# A nanobody against an XRE family transcriptional regulator

A glycine just past the end of a helix was the most distinctive residue of this site on the target, an XRE family transcriptional regulator. It lay in a short loop whose backbone met both CDR1 and CDR2 of the starting nanobody.

Target sequence: MSQKTTGELRNELQEAPSLDAYIRENEGEFLHKEFSQYLVECLAKRGLRKSEVIRRSGLSEVYAYQILAGKKRAERDKLICLCLGGGLCADECDRVLRLAGRGKLYPRDRRDAILLYCLDKGLGVAEADDLLYEAGEPTLLS

Starting nanobody: EVQLVESGGGLVQAGGSLRLSCVASGITVEDAQMAWYRQPPGNERDWVATILGTAIRYADSVKGRFTVSRDNAKNTLYLQMNSLEPEDTATYYCWDIYHRIWGQGTLVTVSS

In silico complex, binder last:
């Protein structure tokens, strides 16, 4: 997949004859499709069904399927829920976040360190939220 | 209702082996995100291993000595423990991560 630079995309958008033309010509450049493809590949590598991952993530079924299909821009915490539900490791989760244009998990941030710990041990969303709550940090599922 | 029943614990000499079983009902072990934990006497519960799909993660203290496996036909999760050390003495629990259900535990005592 050939990726254009941000500068190239800015120029094309600026010169595009219409928004529809820009979107059609650049369908493959929109970031949320790239992260969803990578995420689905990680799940397939593990032999996991999307329905089971979504159930473990605690997200609504419709919303989560739309994220996995690349049809929704997902919030950072929602992506982390899918990563935990899919058993992704910290490096895989960081890649999902980067491809989705979200901030990486940073071990000097207490909340992110707890999330990294959970990803590294293959723990679920419920365990992550218990640890976040006990530490006084915002939970993933409110 | 989800139920987990551990068995296979007992007294073993250092260097020996044991195989623990966790028989599940109300879930399908093949599809489940499950873990083994252990609680040494008078101490906090420690993470041992997690399994989901084909991915298995181990605590550093047990890597190379302990192996997690499944028997899907028997709906059972196993923990094979080799090269046991006195530090491995604990009550071992299986844990269904999604449903947040513990088994009753099975005691492993490793003597010198």
């Amino acid at each position: 997949m050939s990726q254009k630079t941000t500068g190239e995309l800015r120029n094309e958008l600026q010169e595009a004859p219409s928004l529809d033309a820009y979107i059609r010509e650049n369908e493959g450049e929109f970031l949320h499709k790239e992260f969803s493809q990578y995420l689905v590949e990680c799940l397939a590598k593990r032999g996991l069904r999307k329905s089971e991952v979504i159930r473990r993530s605690g997200l609504s079924e419709v919303y989560a399927y739309q994220i996995l299909a690349g049809k929704k821009r997902a919030e950072r915490d929602k992506l982390i829920c899918l990563c935990l539900g899919g058993g992704l490791c910290a490096d895989e989760c960081d890649r999902v976040l980067r491809l989705a244009g979200r901030g990486k998990l940073y071990p000097r941030d207490r909340r992110d360190a707890i999330l990294l710990y959970c990803l590294d041990k293959g723990l679920g969303v419920a365990e992550a939220d218990d640890l976040l709550y006990e530490a006084g940090e915002p939970t993933l599922l409110s | 209702e989800v139920q987990l029943v551990e068995s296979g614990g007992g007294l073993v000499q250092a260097g020996g082996s044991l195989r623990l079983s966790c028989v599940a009902s109300g879930i399908t072990v093949e599809d489940a995100q499950m873990a083994w934990y252990r609680q040494p006497p008078g101490n906090e519960r420690d993470w041992v291993a997690t399994i989901l799909g084909t991915a298995i993660r181990y605590a550093d203290s047990v890597k190379g000595r302990f192996t997690v496996s499944r028997d899907n036909a028997k709906n059972t999760l196993y923990l094979q423990m080799n090269s046991l050390e006195p530090e491995d003495t604990a009550t071992y629990y299986c844990w269904d991560i999604y449903h947040r259900i513990w088994g009753q535990g099975t005691l492993v005592t490793v003597s010198s």

All structures here were predicted, and every effect reflects a computed assessment of the interface rather than a measurement. Numbering runs sequentially along each chain, without an antibody scheme. Substitutions were made in the nanobody, and each trial was compared with the working design, the best one up to that point.

## Trial 1: p.Thr50Tyr, p.Leu52Met and p.Tyr98Ile

In CDR2, Thr50 hydrogen-bonded to the backbone of target Lys121 and lay against that glycine, Gly122, while Leu52 touched target Leu48 and Gly86. In CDR3, Tyr98 rested on target Arg55 and Arg56. Replacing all three brought a large predicted loss. No reliable pose emerged, and no single substitution could be blamed.

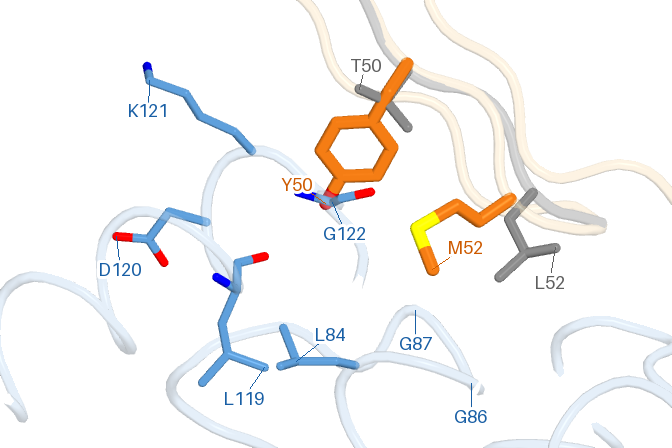
Nanobody p.Leu52Met and p.Thr50Tyr overlaid on the earlier pose near target Gly86, Lys121 and Gly122, with old side chains gray, new ones orange and target residues blue. Dashes in these pictures mark polar contacts in a single prediction; the text counts only contacts that most of the models share.

## Trial 2: p.Thr50Ser, p.Leu52Tyr and p.Thr54Lys

The same CDR2 pair changed alongside Thr54, whose backbone hydrogen-bonded to that of target Arg46. The predicted effect was strongly negative, and the binder's placement became uncertain. Serine retained a hydroxyl, but the accompanying bulk and charge obscured whether it could stand in for threonine.

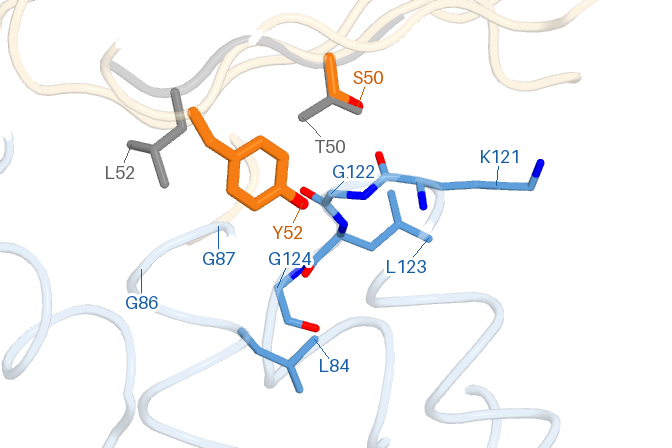
p.Leu52Tyr and p.Thr50Ser overlaid on the earlier pose near target Gly86, Lys121 and Gly122.

## Trial 3: p.Arg100His

Arg100 in CDR3 leaned on target Ala126 and formed a salt bridge with Asp130. Histidine was predicted to be tolerated, with essentially no change, and was not adopted. It hydrogen-bonded to target Glu127 instead, while binder Trp95 lost its bond to Glu127 and binder Arg57 its bond to the Asp120 backbone. The salt bridge was apparently dispensable.

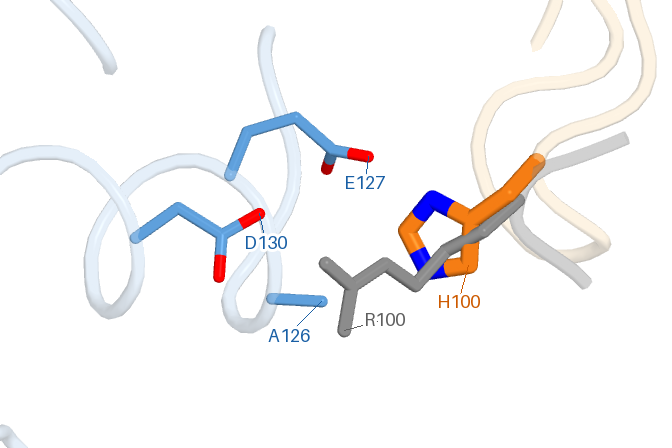
p.Arg100His beside target Ala126, Glu127 and Asp130.

## Trial 4: p.Thr50Val, p.Leu52Asn and p.Tyr98Phe

These substitutions removed hydroxyls from Thr50, by target Lys121, and Tyr98, by Arg55 and Arg56, and put an amide where Leu52 met Leu48. The variant was a much poorer predicted binder, with no dependable pose. Losing the Thr50 hydrogen bond or placing a polar group against leucine could each have contributed.

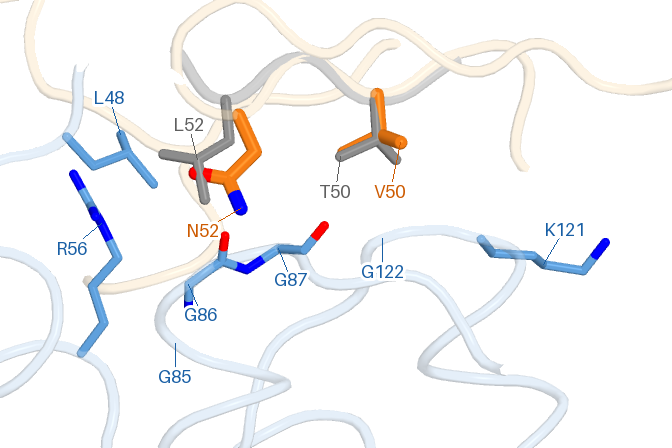
p.Leu52Asn and p.Thr50Val overlaid on the earlier pose near target Leu48, Lys121 and Gly122.

## Trial 5: p.Gly53Asp

Gly53 in CDR2 only grazed target Arg46 and Leu48. With aspartate there, the nanobody was predicted to bind far more weakly. It had no trustworthy pose to explain why, though the loop may have needed glycine's backbone freedom or lacked room for a side chain.

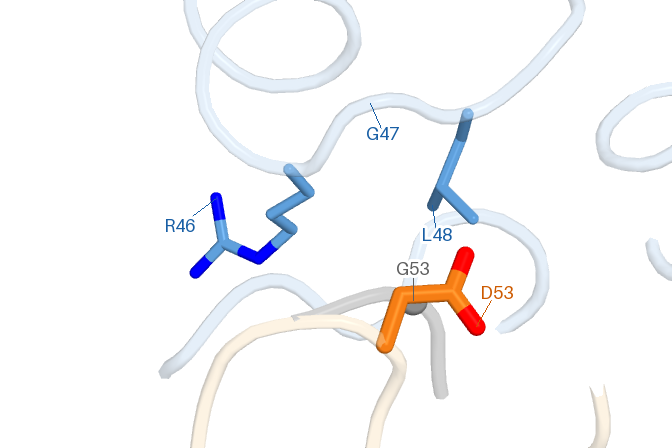
p.Gly53Asp beside target Arg46, Gly47 and Leu48.

## Trial 6: p.Arg100Tyr

Tyrosine replaced the arginine that touched target Ala126 and paired with Asp130. The predicted effect was negative. Tyr100 kept the Ala126 contact and hydrogen-bonded to Asp130 and the backbones of Ala126 and Glu127, while binder Trp95 lost its Glu127 bond. Histidine had given up that bond and the salt bridge without penalty, so the contacts did not explain the loss.

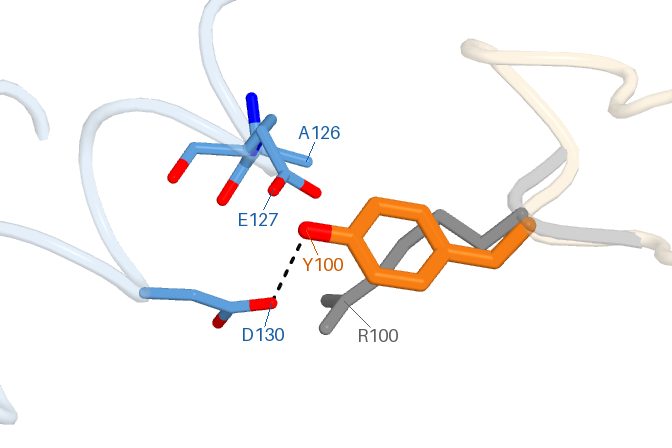
p.Arg100Tyr beside target Ala126, Glu127 and Asp130.

## Trial 7: p.Ala55Val

Ala55 in CDR2 sat against target Arg46. Valine was predicted to be damaging, and the complex could not be modelled with confidence. A branched side chain may have been too bulky beside the arginine.

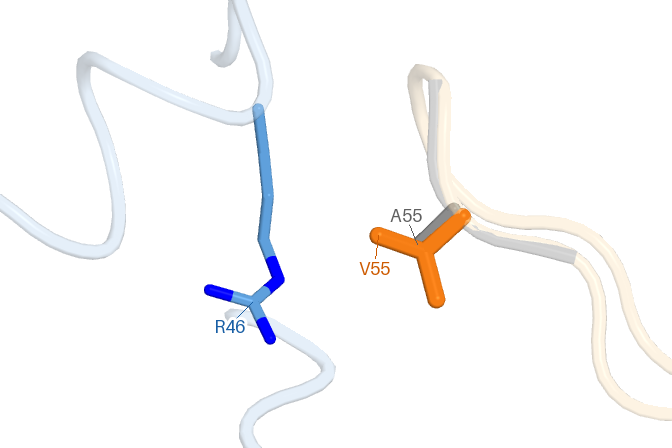
p.Ala55Val beside target Arg46.

## Trial 8: p.Asp31Asn, p.Thr54Asp and p.Ile97Pro

Asp31 in CDR1 formed a salt bridge with target Arg49 and a backbone hydrogen bond to Arg56, but lay near the like-charged Glu52. Thr54 bonded to the target's Arg46 backbone, and Ile97 in CDR3 touched Glu127. Changing them together gave a predicted loss and an unresolved pose. The missing salt bridge and proline's constraint on CDR3 were plausible causes, neither tested alone.

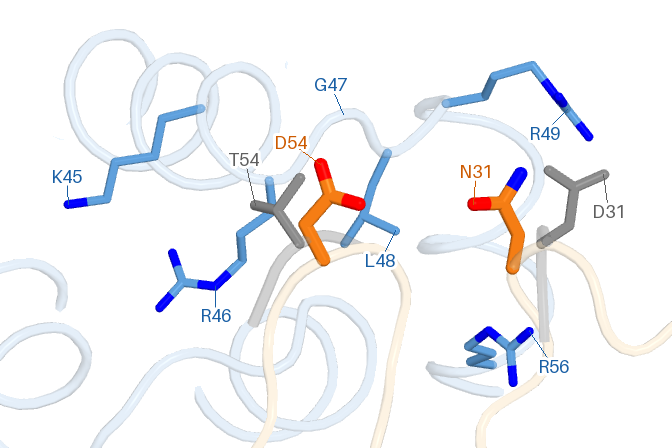
p.Asp31Asn and p.Thr54Asp near target Arg46, Arg49 and Arg56.

## Trial 9: p.Thr50Asn, p.Trp95Tyr and p.Tyr98Leu

Trp95 in CDR3 both lay against and hydrogen-bonded to target Glu127. It changed along with Thr50, by Lys121, and Tyr98, by Arg55 and Arg56. The combination was predicted to be severely damaging. With no credible pose and several regions disturbed at once, the cause remained open.

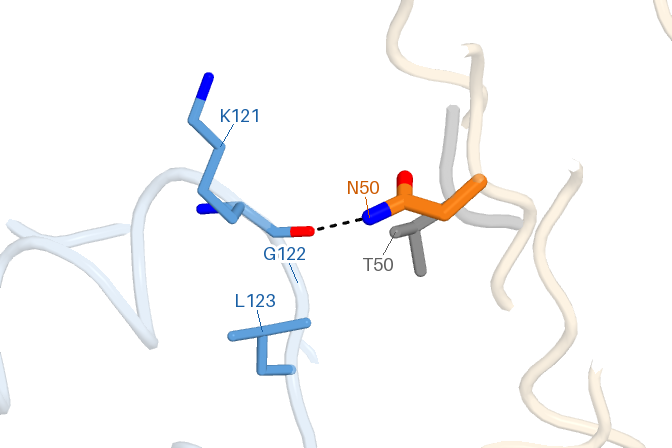
p.Thr50Asn beside target Lys121, Gly122 and Leu123.

## Trial 10: p.Arg57Ser

Arg57 in CDR2 hydrogen-bonded to the backbones of target Gly87 and Asp120 and contacted Cys89, Lys121 and Gly122, although it lay close to the positive Arg46. Serine produced a large predicted loss, with no convincing pose. It was probably too short to link the two stretches of backbone, a cost outweighing any relief of repulsion.

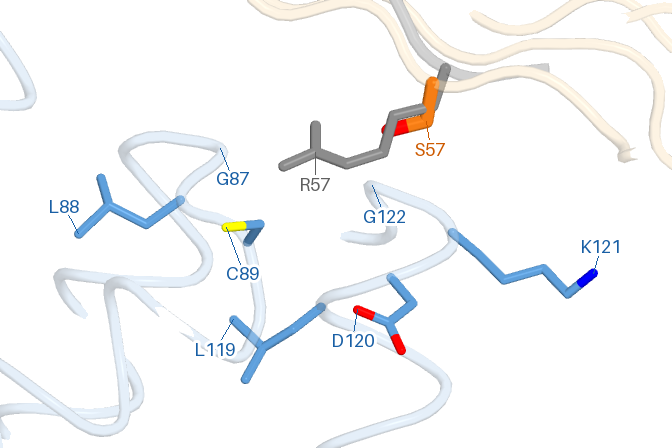
p.Arg57Ser near target Gly87, Cys89, Asp120, Lys121 and Gly122.

## Trial 11: p.Thr50His

Here Thr50, the partner of target Lys121 and Gly122, changed alone. The histidine variant was predicted to bind much more weakly and could not be placed reliably. The ring probably could not reproduce a small hydroxyl's close approach to the backbone.

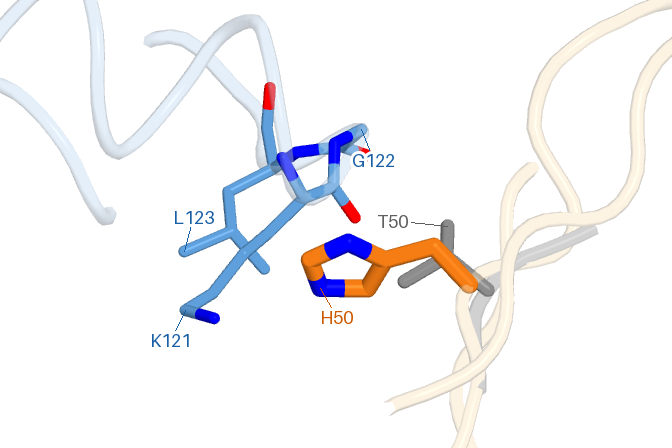
p.Thr50His overlaid on the earlier pose near target Lys121, Gly122 and Leu123.

## Trial 12: p.Leu52Val

Leu52, lying against target Leu48 and Gly86, was shortened to valine. The result was a large predicted gain, and this became the working design. Val52 kept the Leu48 contact and touched Gly87 instead of Gly86, while binder Arg57 lost contact with Gly122. A compact hydrophobic group may have let CDR2 settle better against the glycines.

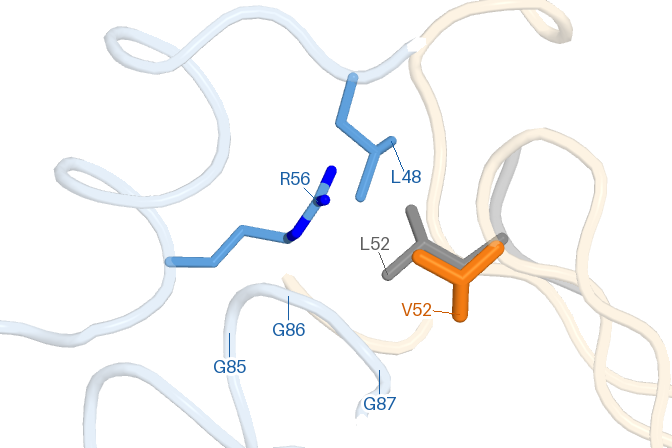
p.Leu52Val beside target Leu48, Gly86 and Gly87.

## Trial 13: p.Gln33Trp

In the new working design, Gln33 of CDR1 touched target Arg56 and hydrogen-bonded to the Gly122 backbone. Tryptophan made a far poorer predicted binder. The nanobody adopted a different pose, with Trp33 against target Leu48, Glu52 and Arg56 and no bond to Gly122. The indole was probably too large for the amide's place.

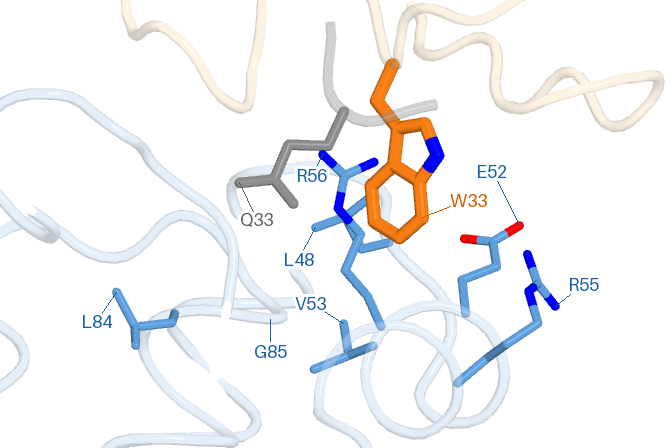
p.Gln33Trp near target Leu48, Glu52 and Arg56.

## Trial 14: p.Ala55Ser, p.Ile97Ser and p.Tyr98Leu

Ala55 touched target Arg46, Ile97 now touched Leu123, and Tyr98 rested on Arg55 and Arg56. Together, the substitutions were predicted to be highly advantageous, and all were carried into the working design. Ser55 and Leu98 kept their predecessors' partners, while Ser97 hydrogen-bonded to target Glu127. A hydroxyl suits that carboxylate, but its contribution was not isolated. Leu98 had also appeared in trial 9, suggesting that the loss there came from its companions or context.

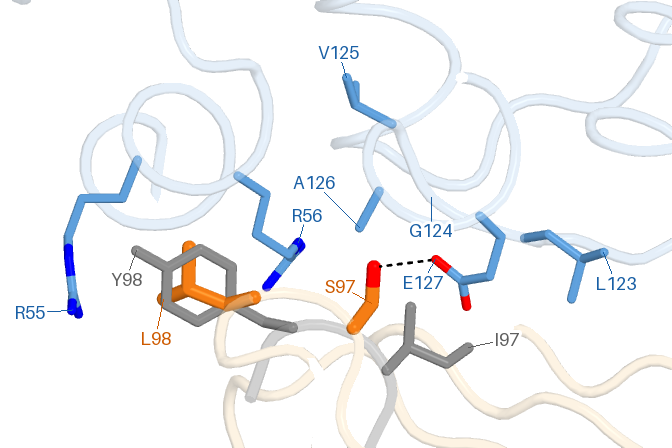
p.Ile97Ser and p.Tyr98Leu near target Arg55, Arg56, Leu123 and Glu127.

## Trial 15: p.Thr50Glu

Thr50 still bonded to the target's Lys121 backbone and touched Gly122. Glutamate had a strongly negative predicted effect, leaving the pose undetermined. Despite the neighbouring lysine, a long carboxylate side chain was probably a poor match, since it cannot ordinarily donate a hydrogen bond to a backbone carbonyl.

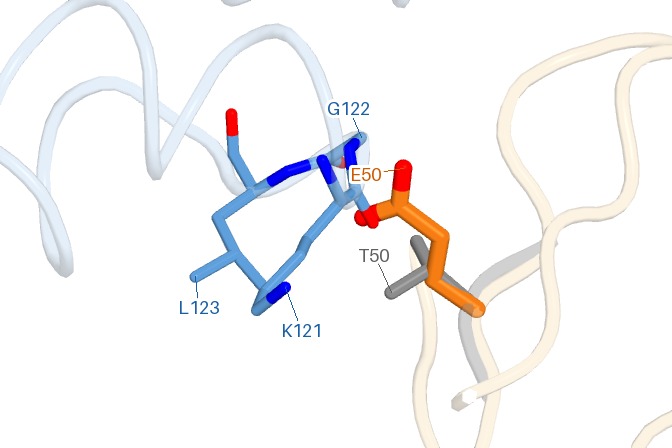
p.Thr50Glu overlaid on the earlier pose near target Lys121, Gly122 and Leu123.

## Trial 16: p.Arg100Tyr

This substitution was repeated in the updated working design, where Arg100 still touched target Ala126 and paired with Asp130. This time the predicted loss was large. Tyr100 retained only the Ala126 contact, and binder Thr54 lost its packing against target Arg46 and its bond to the Lys45 backbone. The ring may have shifted the whole binder slightly.

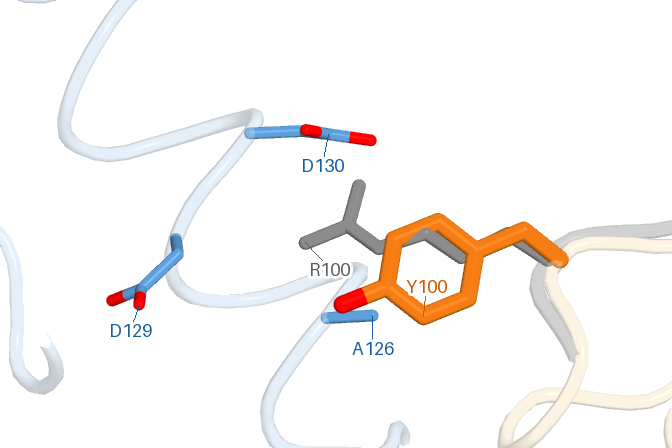
p.Arg100Tyr near target Ala126, Asp129 and Asp130.

## What the target wants from a binder

The best design came from trial 14 and carried p.Leu52Val, p.Ala55Ser, p.Ile97Ser and p.Tyr98Leu. It was predicted to bind much more tightly than the starting nanobody, with a confidently modelled interface.

Final nanobody: EVQLVESGGGLVQAGGSLRLSCVASGITVEDAQMAWYRQPPGNERDWVATIVGTSIRYADSVKGRFTVSRDNAKNTLYLQMNSLEPEDTATYYCWDSLHRIWGQGTLVTVSS

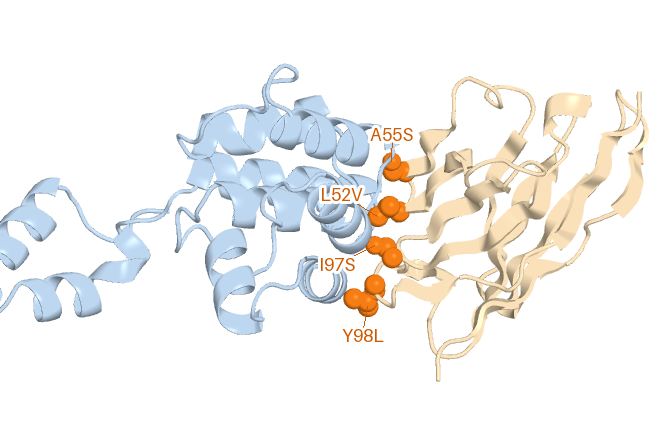
The final complex, with the target pale blue, the nanobody pale orange and side chains that differ from the start as orange spheres.

At the centre, the predictions favored hydrogen bonds to the target's backbone: from binder Gln33 to Leu84 and Gly122, from the small Thr50 to Lys121, and from the long Arg57 to Gly87, Leu88, Leu119 and Asp120. They also favored a compact hydrophobe, Val52, against target Leu48 and Gly87, followed by glycine at binder position 53.

Around this core, they favored Ser55 against target Arg46, Ser97 bonding to Glu127 and Leu98 on Arg55 and Arg56, though only as a set. Binder Asp31 paired with target Arg49, Trp47 touched Lys121, Thr54 bonded to the Lys45 and Arg46 backbones and Trp95 to Glu127, but none was tested alone. Binder position 100 accepted arginine or, in the starting design, histidine.

The predictions argued against tryptophan at binder position 33, histidine or glutamate at 50, aspartate at 53, valine at 55, serine at 57 and tyrosine at 100. Overall, they favored keeping the backbone hydrogen bonds and avoiding added bulk around them.